Scientist: The target is a HicA family addiction module toxin from a Bacteroidales bacterium: MKFKIKINEDTSFSDIRLELENLRAAPVTEIPLNHLRKIIEFLGASEVPASGSSVRFRHHILDDHPYYHGYFQIHKIHKGGDKDQIKKNDYSRILHPTLITIIELLEK

The starting nanobody, numbered sequentially rather than by an antibody scheme, is: QVQLVESGGGLVQAGGSLRLSCAASGFTVSNYDMYWYRQAPGKEREWVAAIIRVLGRKEYADSVKGRFTISRDNAKNTVYLQMNSLKPEDTAVYYCYVVNGGEYWGQGTQVTVSA

Modelled complex:
């Protein structure tokens, strides 16, 4: 499966929601971290320092959220360079609902 | 080296206006999400406004929507917060903030709104 998304000035939150659902439904075991980074950064998150296999992000809309407190993270599978991966199950359980929550908060 | 310097704070009567400036150095402001936060005495620092990189999408906390406007001047590498219709509850130290490999805060500028 090829992981492509067109992100430009015409991209809507509906386009992002569709891609997030397509990733959840995709018959894959891993998703490229850089593909997810494009989506995460479009939503206004910034990557912050983290240790080990953690990839950590800051989003201002989550500052007052009682669970996130402004931050979210996920573990990567290290492949080196621009080839790091995220387990599909971790995307579905952790990252997908987080990114949907961000979109819902931004749309208010 | 990343550096943020806020200015433009002061004392103003309720209903008044102020414009805050955040002069940035060590990076180009249009390549990063830029933020204003504030901290009132005895309270936690809270997000106020953001301008999202490249396309310039602007976002605001509910408490300031319609009253505050974030903007940037790329030629001056500066971000602004225009604050209109100020209320006493806007009294706080205002901070500029960026994530650029790490989290960076300015020193803050005091805004005091008298009744």
């Amino acid at each position: 499966m090829k992981f492509k998304i067109k992100i430009n000035e015409d991209t809507s939150f509906s386009d992002i929601r569709l891609e997030l659902e397509n990733l959840r439904a995709a018959p894959v075991t891993e998703i490229p971290l850089n593909h997810l980074r494009k989506i995460i950064e479009f939503l206004g998150a910034s990557e912050v320092p983290a240790s080990g296999s953690s990839v950590r992000f800051r989003h201002h809309i989550l500052d007052d959220h009682p669970y996130y407190h402004g931050y979210f993270q996920i573990h990567k599978i290290h492949k080196g360079g621009d080839k790091d991966q995220i387990k599909k199950n971790d995307y579905s359980r952790i990252l997908h609902p987080t990114l949907i929550t961000i979109i819902e908060l931004l749309e208010k | 080296q990343v550096q943020l310097v806020e200015s433009g704070g002061g004392l103003v009567q309720a209903g008044g206006s102020l414009r805050l400036s955040c002069a940035a150095s060590g990076f180009t402001v249009s390549n990063y999400d830029m933020y204003w936060y504030r901290q009132a005495p005895g309270k936690e620092r809270e997000w106020v406004a953001a301008i999202i990189r490249v396309l310039g999408r602007k976002e605001y906390a509910d408490s300031v929507k319609g009253r505050f406007t974030i903007s940037r001047d790329n030629a001056k590498n500066t971000v602004y917060l225009q604050m209109n219709s100020l209320k006493p509850e806007d009294t706080a130290v205002y901070y500029c903030y960026v994530v650029n490999g790490g989290e960076y805060w300015g020193q803050g500028t005091q805004v005091t709104v008298s009744a």

Colleague: All structures and outcomes here are computed, not measured.

Scientist: Binder Asp33 in CDR1 grazes target Gly44, Ala45 and Ser46. If we change Asp33 to Gln, should we expect improvement?

Colleague: Yes, a large improvement is expected, and this becomes the template. Gln33 rests on target Gly44 and hydrogen-bonds to its backbone and to Ser46, probably helped by its longer reach. Binder Val54 gains contact with target Glu41 and Phe42, though binder Tyr35 loses its bond to Gly44.

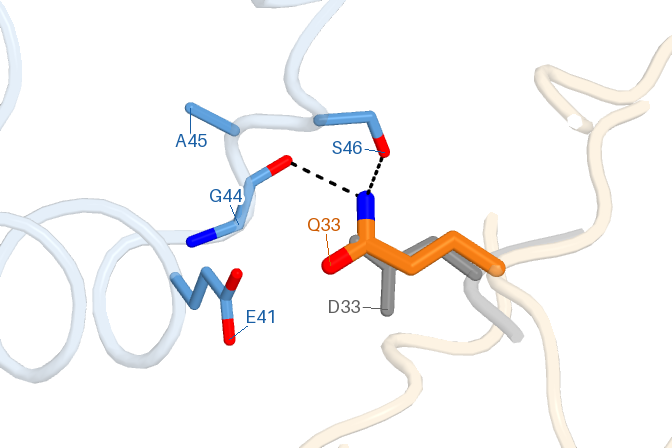
Asp33 to Gln near target Glu41, Gly44, Ala45 and Ser46, with the old side chain gray, the new orange and target residues blue. Dashes in these pictures mark polar contacts in a single prediction; the text goes by what most predictions agree on, which may be fewer bonds.

Scientist: Binder Glu103 in CDR3 salt-bridges target Arg58, touches Val48 and hydrogen-bonds to Tyr71. True or false: Glu103 to Leu changes predicted binding very little.

Colleague: False; predicted binding deteriorates sharply, and no reliable pose emerges. Leucine can make neither polar interaction, which may be why.

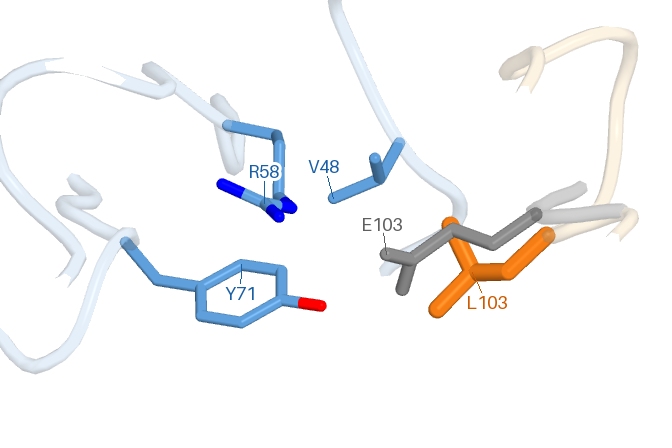
Glu103 to Leu, overlaid on the earlier pose, with target Val48, Arg58 and Tyr71.

Scientist: Binder Tyr35 in CDR1 lies against target His60. Assume we change Tyr35 to Asn. Is binding predicted to drop?

Colleague: Yes, steeply. Asn35 seems too short to keep a lasting contact, and binder Gln33 loses its bond to target Ser46.

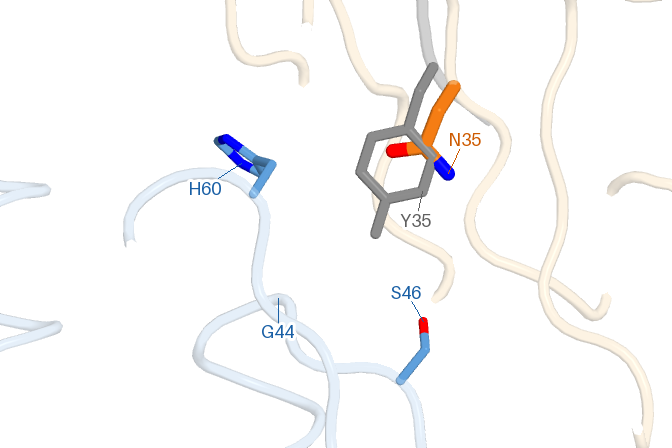
Tyr35 to Asn, with target Gly44, Ser46 and His60.

Scientist: Binder Arg57 in CDR2 hydrogen-bonds to the backbone of target Phe42. Does Arg57 to Tyr strengthen predicted binding?

Colleague: No, it gets much weaker, with no dependable pose. A rigid ring probably cannot reach that backbone as arginine's flexible hydrogen-bond donor does.

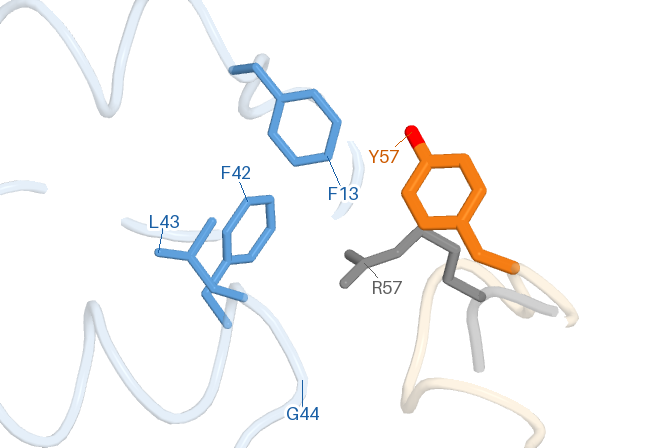
Arg57 to Tyr, with target Phe13, Phe42, Leu43 and Gly44.

Scientist: I'm considering ordering Tyr35 to Arg, with Arg53 to Lys and Leu55 to Phe in CDR2. Currently these residues respectively touch target His60, salt-bridge Glu41, and touch Asn8 and Glu9. Is predicted binding better or worse?

Colleague: Better, and this becomes the template. Arg35 keeps the packing and hydrogen-bonds to target Ser46, His60 and the Gly44 backbone. Lys53 retains the salt bridge, and Phe55 adds target Ile7. Binder Gln33 shifts its bonds to the backbone of target Glu41 and Ala45. Arginine's donors plausibly help, but the three changes came together.

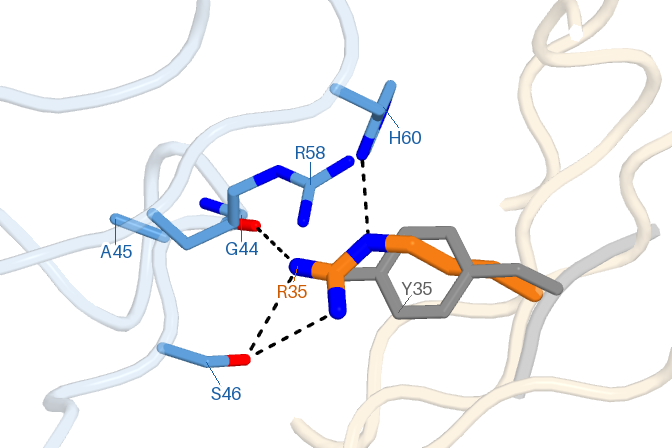
Tyr35 to Arg, with target Gly44, Ser46 and His60.

Scientist: I need to at least match the template. In CDR1, binder Ser30 and Asn31 make no lasting contact, while Arg35 holds that network. Does Ser30 to Gly, Asn31 to Leu and Arg35 to Tyr clear the bar?

Colleague: No, it's predicted to fall short. Gly30 and Leu31 remain unengaged, and Tyr35 only leans on target His60. Losing arginine's hydrogen bonds is the likeliest cause, although the other changes could affect the loop.

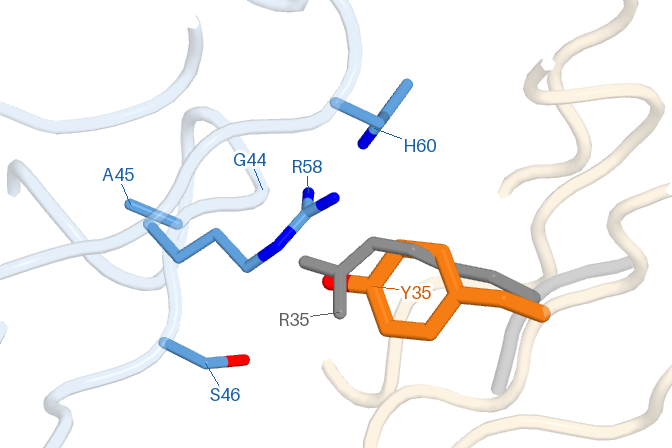
Arg35 to Tyr, with target Gly44, Ser46 and His60.

Scientist: Binder Phe55 covers target Ile7, Asn8 and Glu9. True or false: Phe55 to Val changes predicted binding very little.

Colleague: True, and the template keeps Phe55. Valine trades target Ile7 for Phe42 while holding Asn8 and Glu9, so a ring seems unnecessary here.

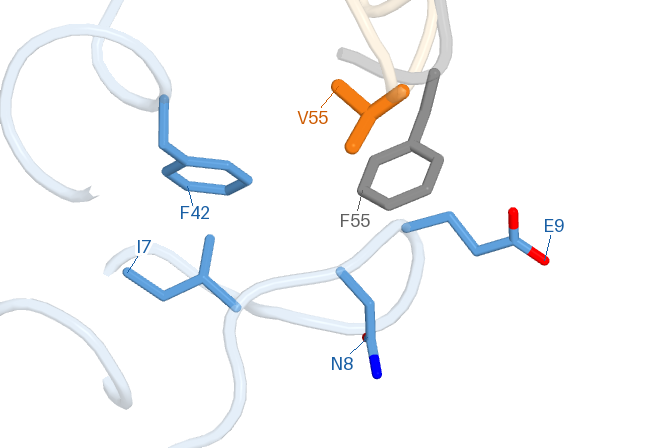
Phe55 to Val, with target Ile7, Asn8, Glu9 and Phe42.

Scientist: Binder Lys53 pairs with target Glu41. Suppose we change Lys53 to Thr. Is binding predicted to drop?

Colleague: Yes, it is. Short, neutral threonine makes no stable contact, suggesting that the salt bridge, which both lysine and arginine supply, is useful.

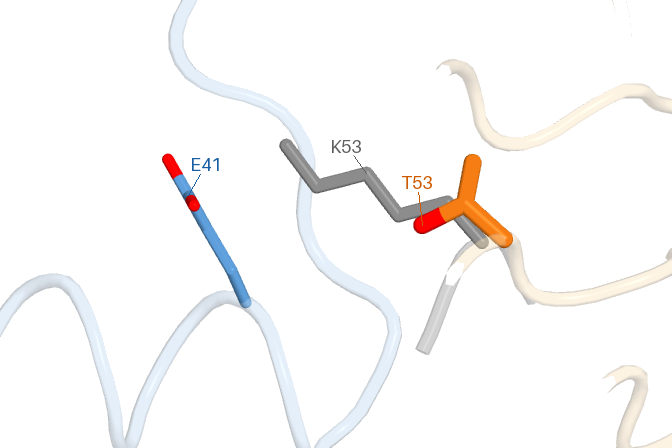
Lys53 to Thr, with target Glu41.

Scientist: In CDR2, binder Ile52 sits on target Gly44 and binder Glu59 hydrogen-bonds to target His60. CDR3's Gly101 brushes target Pro49. Does combining Ile52 to Phe, Glu59 to Thr and Gly101 to Val strengthen binding?

Colleague: No, predicted binding is far weaker, and the binder cannot be placed reliably. Added bulk or a lost hydrogen bond could be responsible.

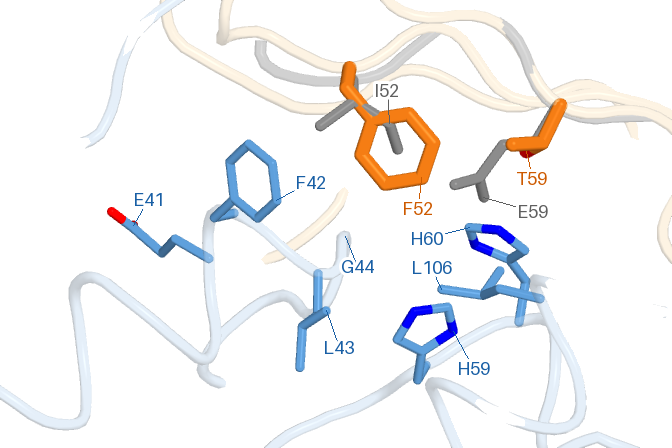
Ile52 to Phe and Glu59 to Thr, overlaid on the earlier pose, near target Gly44, His60 and Leu106.

Scientist: Binder Tyr97 in CDR3 hydrogen-bonds to target Arg58. Before I order Tyr97 to Trp, is it predicted to bind better or worse?

Colleague: Much worse, with no trustworthy pose. Tryptophan lacks the hydroxyl, and its larger ring may not fit.

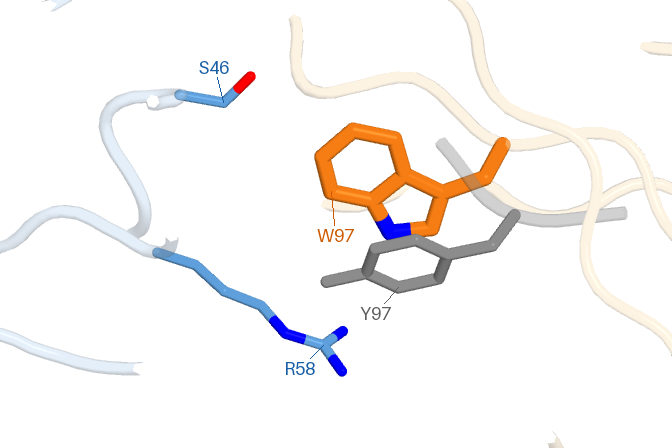
Tyr97 to Trp, with target Ser46 and Arg58.

Scientist: Binder Gln33 now touches target Gly44 and bonds to the Glu41 and Ala45 backbone. If we change Gln33 to Asp, should we expect improvement?

Colleague: Yes, improvement is expected, and this becomes the template. Asp33 hydrogen-bonds to target Ser46, and binder Phe55 gains target Phe42. Glutamine was favored while binder position 35 was tyrosine. With Arg35 now bonding to target Gly44, glutamine's reach may be redundant, and a negative neighbor may steady the arginine.

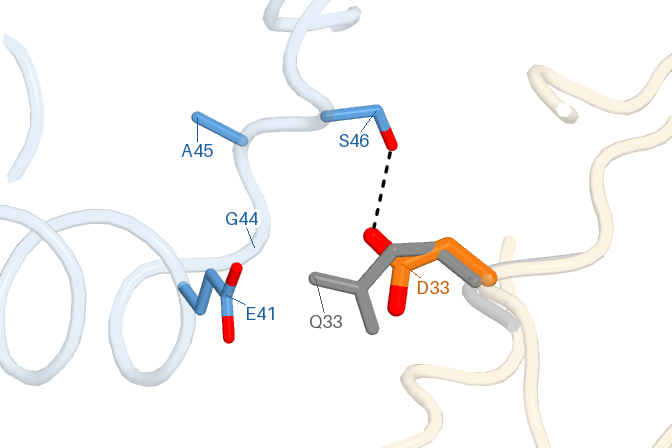
Gln33 to Asp, with target Glu41, Gly44, Ala45 and Ser46.

Scientist: Binder Ile52 touches target Gly44, binder Phe55 covers target Ile7 through Glu9 and Phe42, and CDR3's Val99 meets target Ser46 and Val48. True or false: Ile52 to Leu, Phe55 to Arg and Val99 to Pro together matter very little.

Colleague: False; predicted binding deteriorates greatly, leaving the pose uncertain. Proline might distort CDR3, but either other change could also spoil packing.

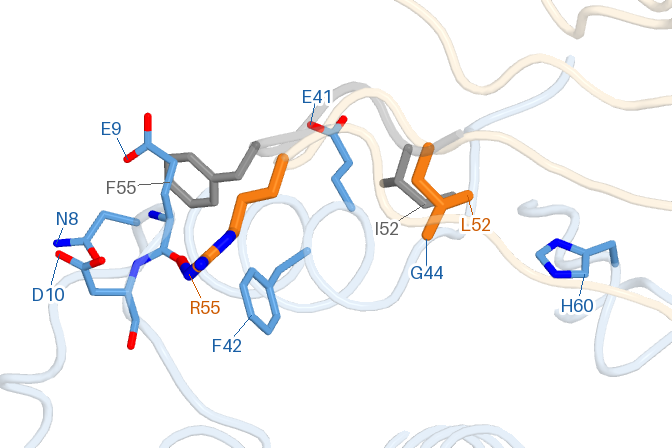
Phe55 to Arg and Ile52 to Leu, near target Asn8, Glu9, Phe42 and Gly44.

Scientist: Binder Glu59 hydrogen-bonds to target His60. Assume we change Glu59 to Leu. Is binding predicted to drop?

Colleague: Yes, substantially. Leu59 only skims target His60 and Leu106, and binder Arg57 loses a backbone bond to target Leu43. This position appears to need a polar partner for the histidine.

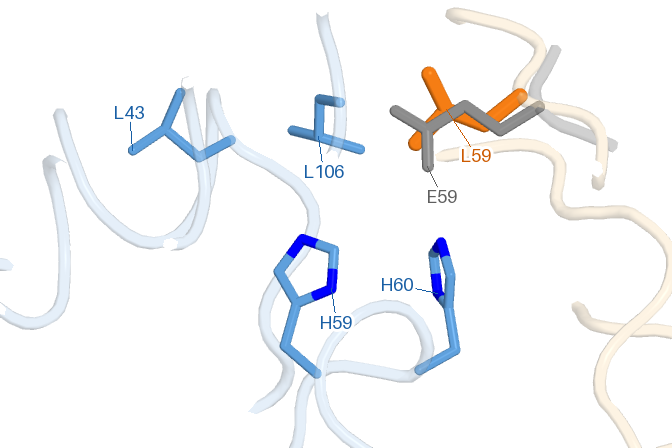
Glu59 to Leu, with target Leu43, His59, His60 and Leu106.

Scientist: CDR2's Ala50 grazes target His60, and binder Phe55 covers its usual patch. Binder Arg57 touches target Phe13 and bonds to the Phe42 and Leu43 backbone. Does Ala50 to Ile, Phe55 to Tyr and Arg57 to Ile strengthen binding?

Colleague: No, modelled binding gets far weaker, without a convincing pose. Isoleucine cannot replace arginine's hydrogen bonds and may crowd position 50, though these effects aren't separated.

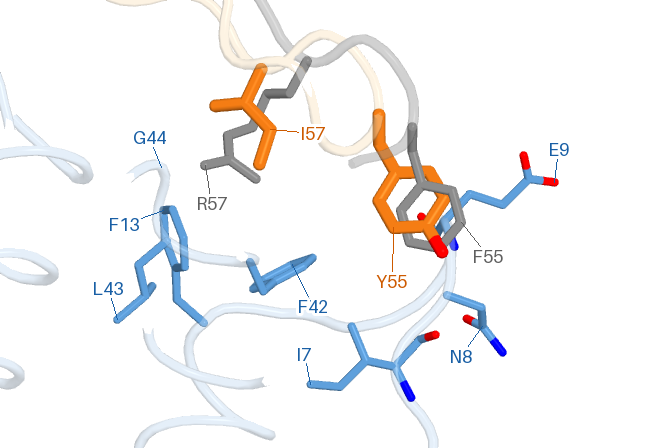
Phe55 to Tyr and Arg57 to Ile, near target Asn8, Glu9, Phe13, Phe42 and Leu43.

Scientist: Binder Arg35 bonds to target Gly44, Ser46 and His60, binder Ile52 touches that glycine, and CDR3's Gly102 brushes target Pro49. If I order Arg35 to Asp, Ile52 to Phe and Gly102 to Asp, is predicted binding better or worse?

Colleague: Far worse. Phe52 and Asp102 keep similar contacts, but Asp35 disengages, and binder framework residue Tyr37 loses target Asp63. The missing arginine network probably contributes.

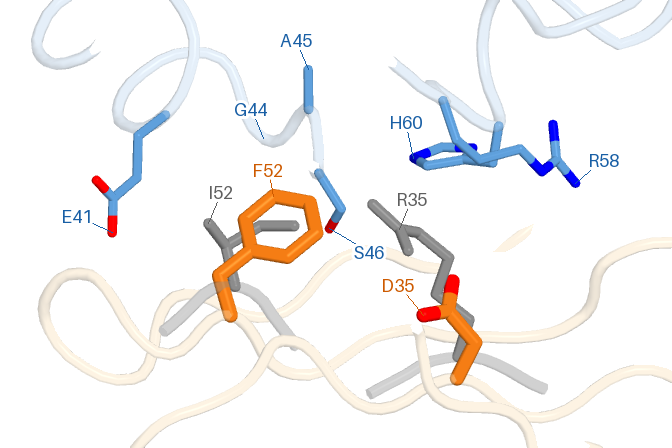
Arg35 to Asp and Ile52 to Phe, near target Gly44, Ser46 and His60.

Scientist: Binder Ala50 lightly contacts target His60. I need something as good as the template. Does Ala50 to Met alone qualify?

Colleague: No, it's predicted to fall far short, with no settled pose. There is probably room for only a small side chain.

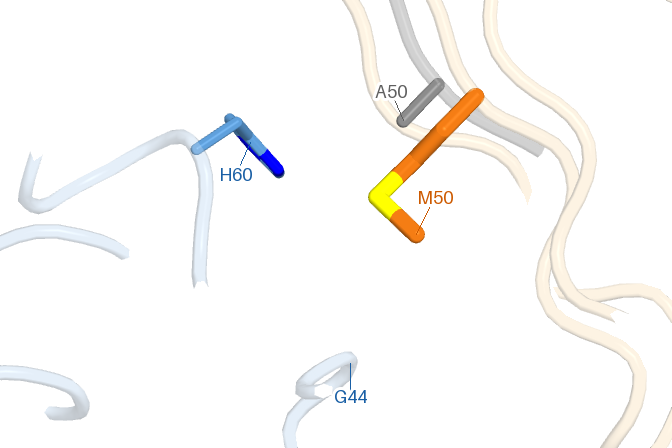
Ala50 to Met, with target Gly44 and His60.

Scientist: Binder Phe55 covers target Ile7 through Glu9 and Phe42, while binder Tyr97 and Gly102 respectively bond to target Arg58 and graze Pro49. With Phe55 to Ser, Tyr97 to Asp and Gly102 to Asp, should we expect improvement?

Colleague: No, expect a decline. Ser55 scarcely reaches target Glu9 and Phe42, Asp97 makes no lasting contact, and Asp102 still only grazes the proline. Lost packing and hydrogen bonding may both contribute.

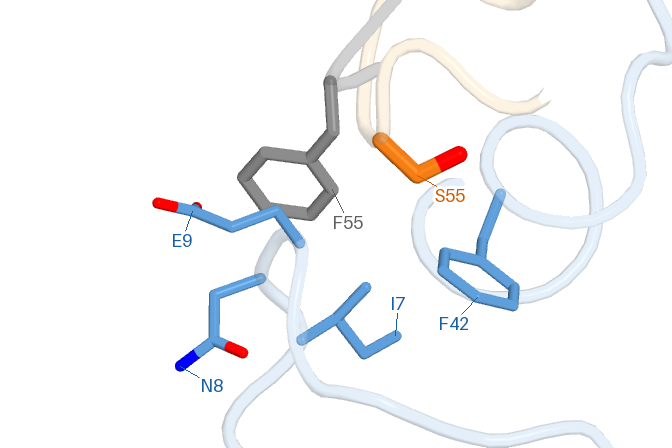
Phe55 to Ser, with target Ile7, Asn8, Glu9 and Phe42.

Scientist: Binder Phe55 and Arg57 hold the region around target Phe42, and binder Glu103 engages target Val48, Arg58 and Tyr71. True or false: Phe55 to Leu, Arg57 to Leu and Glu103 to Met together change little.

Colleague: False; predicted binding deteriorates badly, and the binder sits differently. Leu55 disengages, Leu57 meets target Val48 and Pro49, and Met103 meets target Ser12, Phe13 and Phe42. The polar residues may have been setting the orientation.

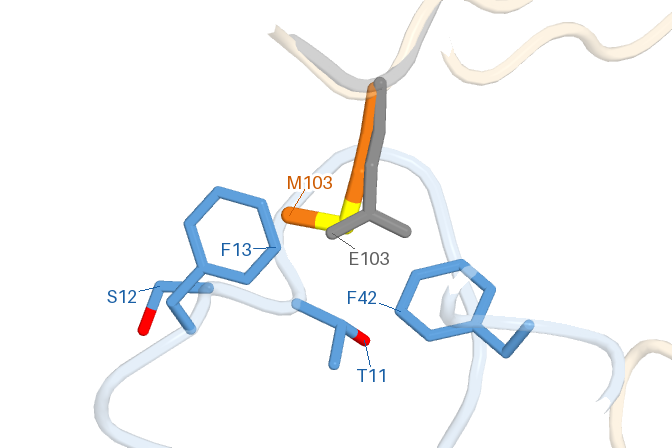
Glu103 to Met, with the old binder overlaid on the new pose, near target Thr11, Ser12, Phe13 and Phe42.

Scientist: Take binder Glu103, with those same template contacts, and assume we change Glu103 to Trp. Is binding predicted to drop?

Colleague: Yes, sharply. Trp103 lies against target Val48 and Pro49 and still hydrogen-bonds to Tyr71, but the Arg58 salt bridge is gone. Together with the leucine result, that points to a need for negative charge.

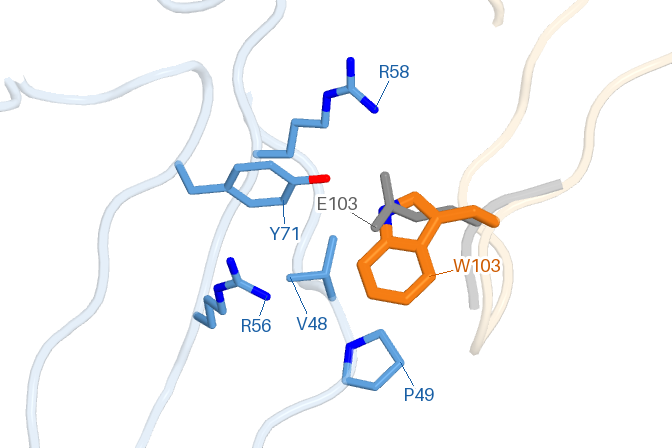
Glu103 to Trp, with target Val48, Pro49, Arg58 and Tyr71.

Scientist: Which design is best overall?

Colleague: The one carrying Tyr35 to Arg, Arg53 to Lys and Leu55 to Phe, with Asp33 restored. It is predicted to bind far better than the start, with a confidently modelled interface: QVQLVESGGGLVQAGGSLRLSCAASGFTVSNYDMRWYRQAPGKEREWVAAIIKVFGRKEYADSVKGRFTISRDNAKNTVYLQMNSLKPEDTAVYYCYVVNGGEYWGQGTQVTVSA

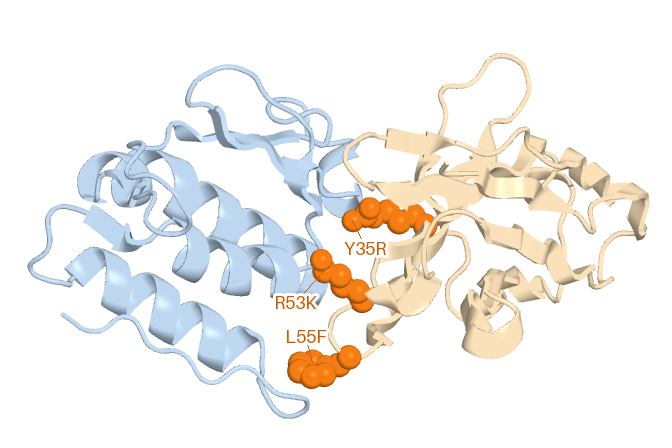
The final complex, with the target pale blue, the binder pale orange and side chains that differ from the start as orange spheres.

Scientist: What does this target want from a binder?

Colleague: The predictions favor well-placed polar side chains. In the binder, that means Arg35 for target Gly44, Ser46 and His60, with Asp33 alongside once that arginine is present, and Arg57 for the backbone of target Phe42 and Leu43. They also favor Glu103 and Tyr97 facing target Arg58, Glu59 facing target His60, and a positive residue at 53 facing target Glu41.

Binder position 55 supplies packing and accepts phenylalanine or valine. Binder Tyr37, Trp47, Ile52, Val54 and Val99 complete the interface, though none is varied alone. The predictions disfavor bulk at 50, tryptophan at 97, short side chains at 35, and swapping the charged residues at 57, 59 or 103 for hydrophobic or aromatic ones.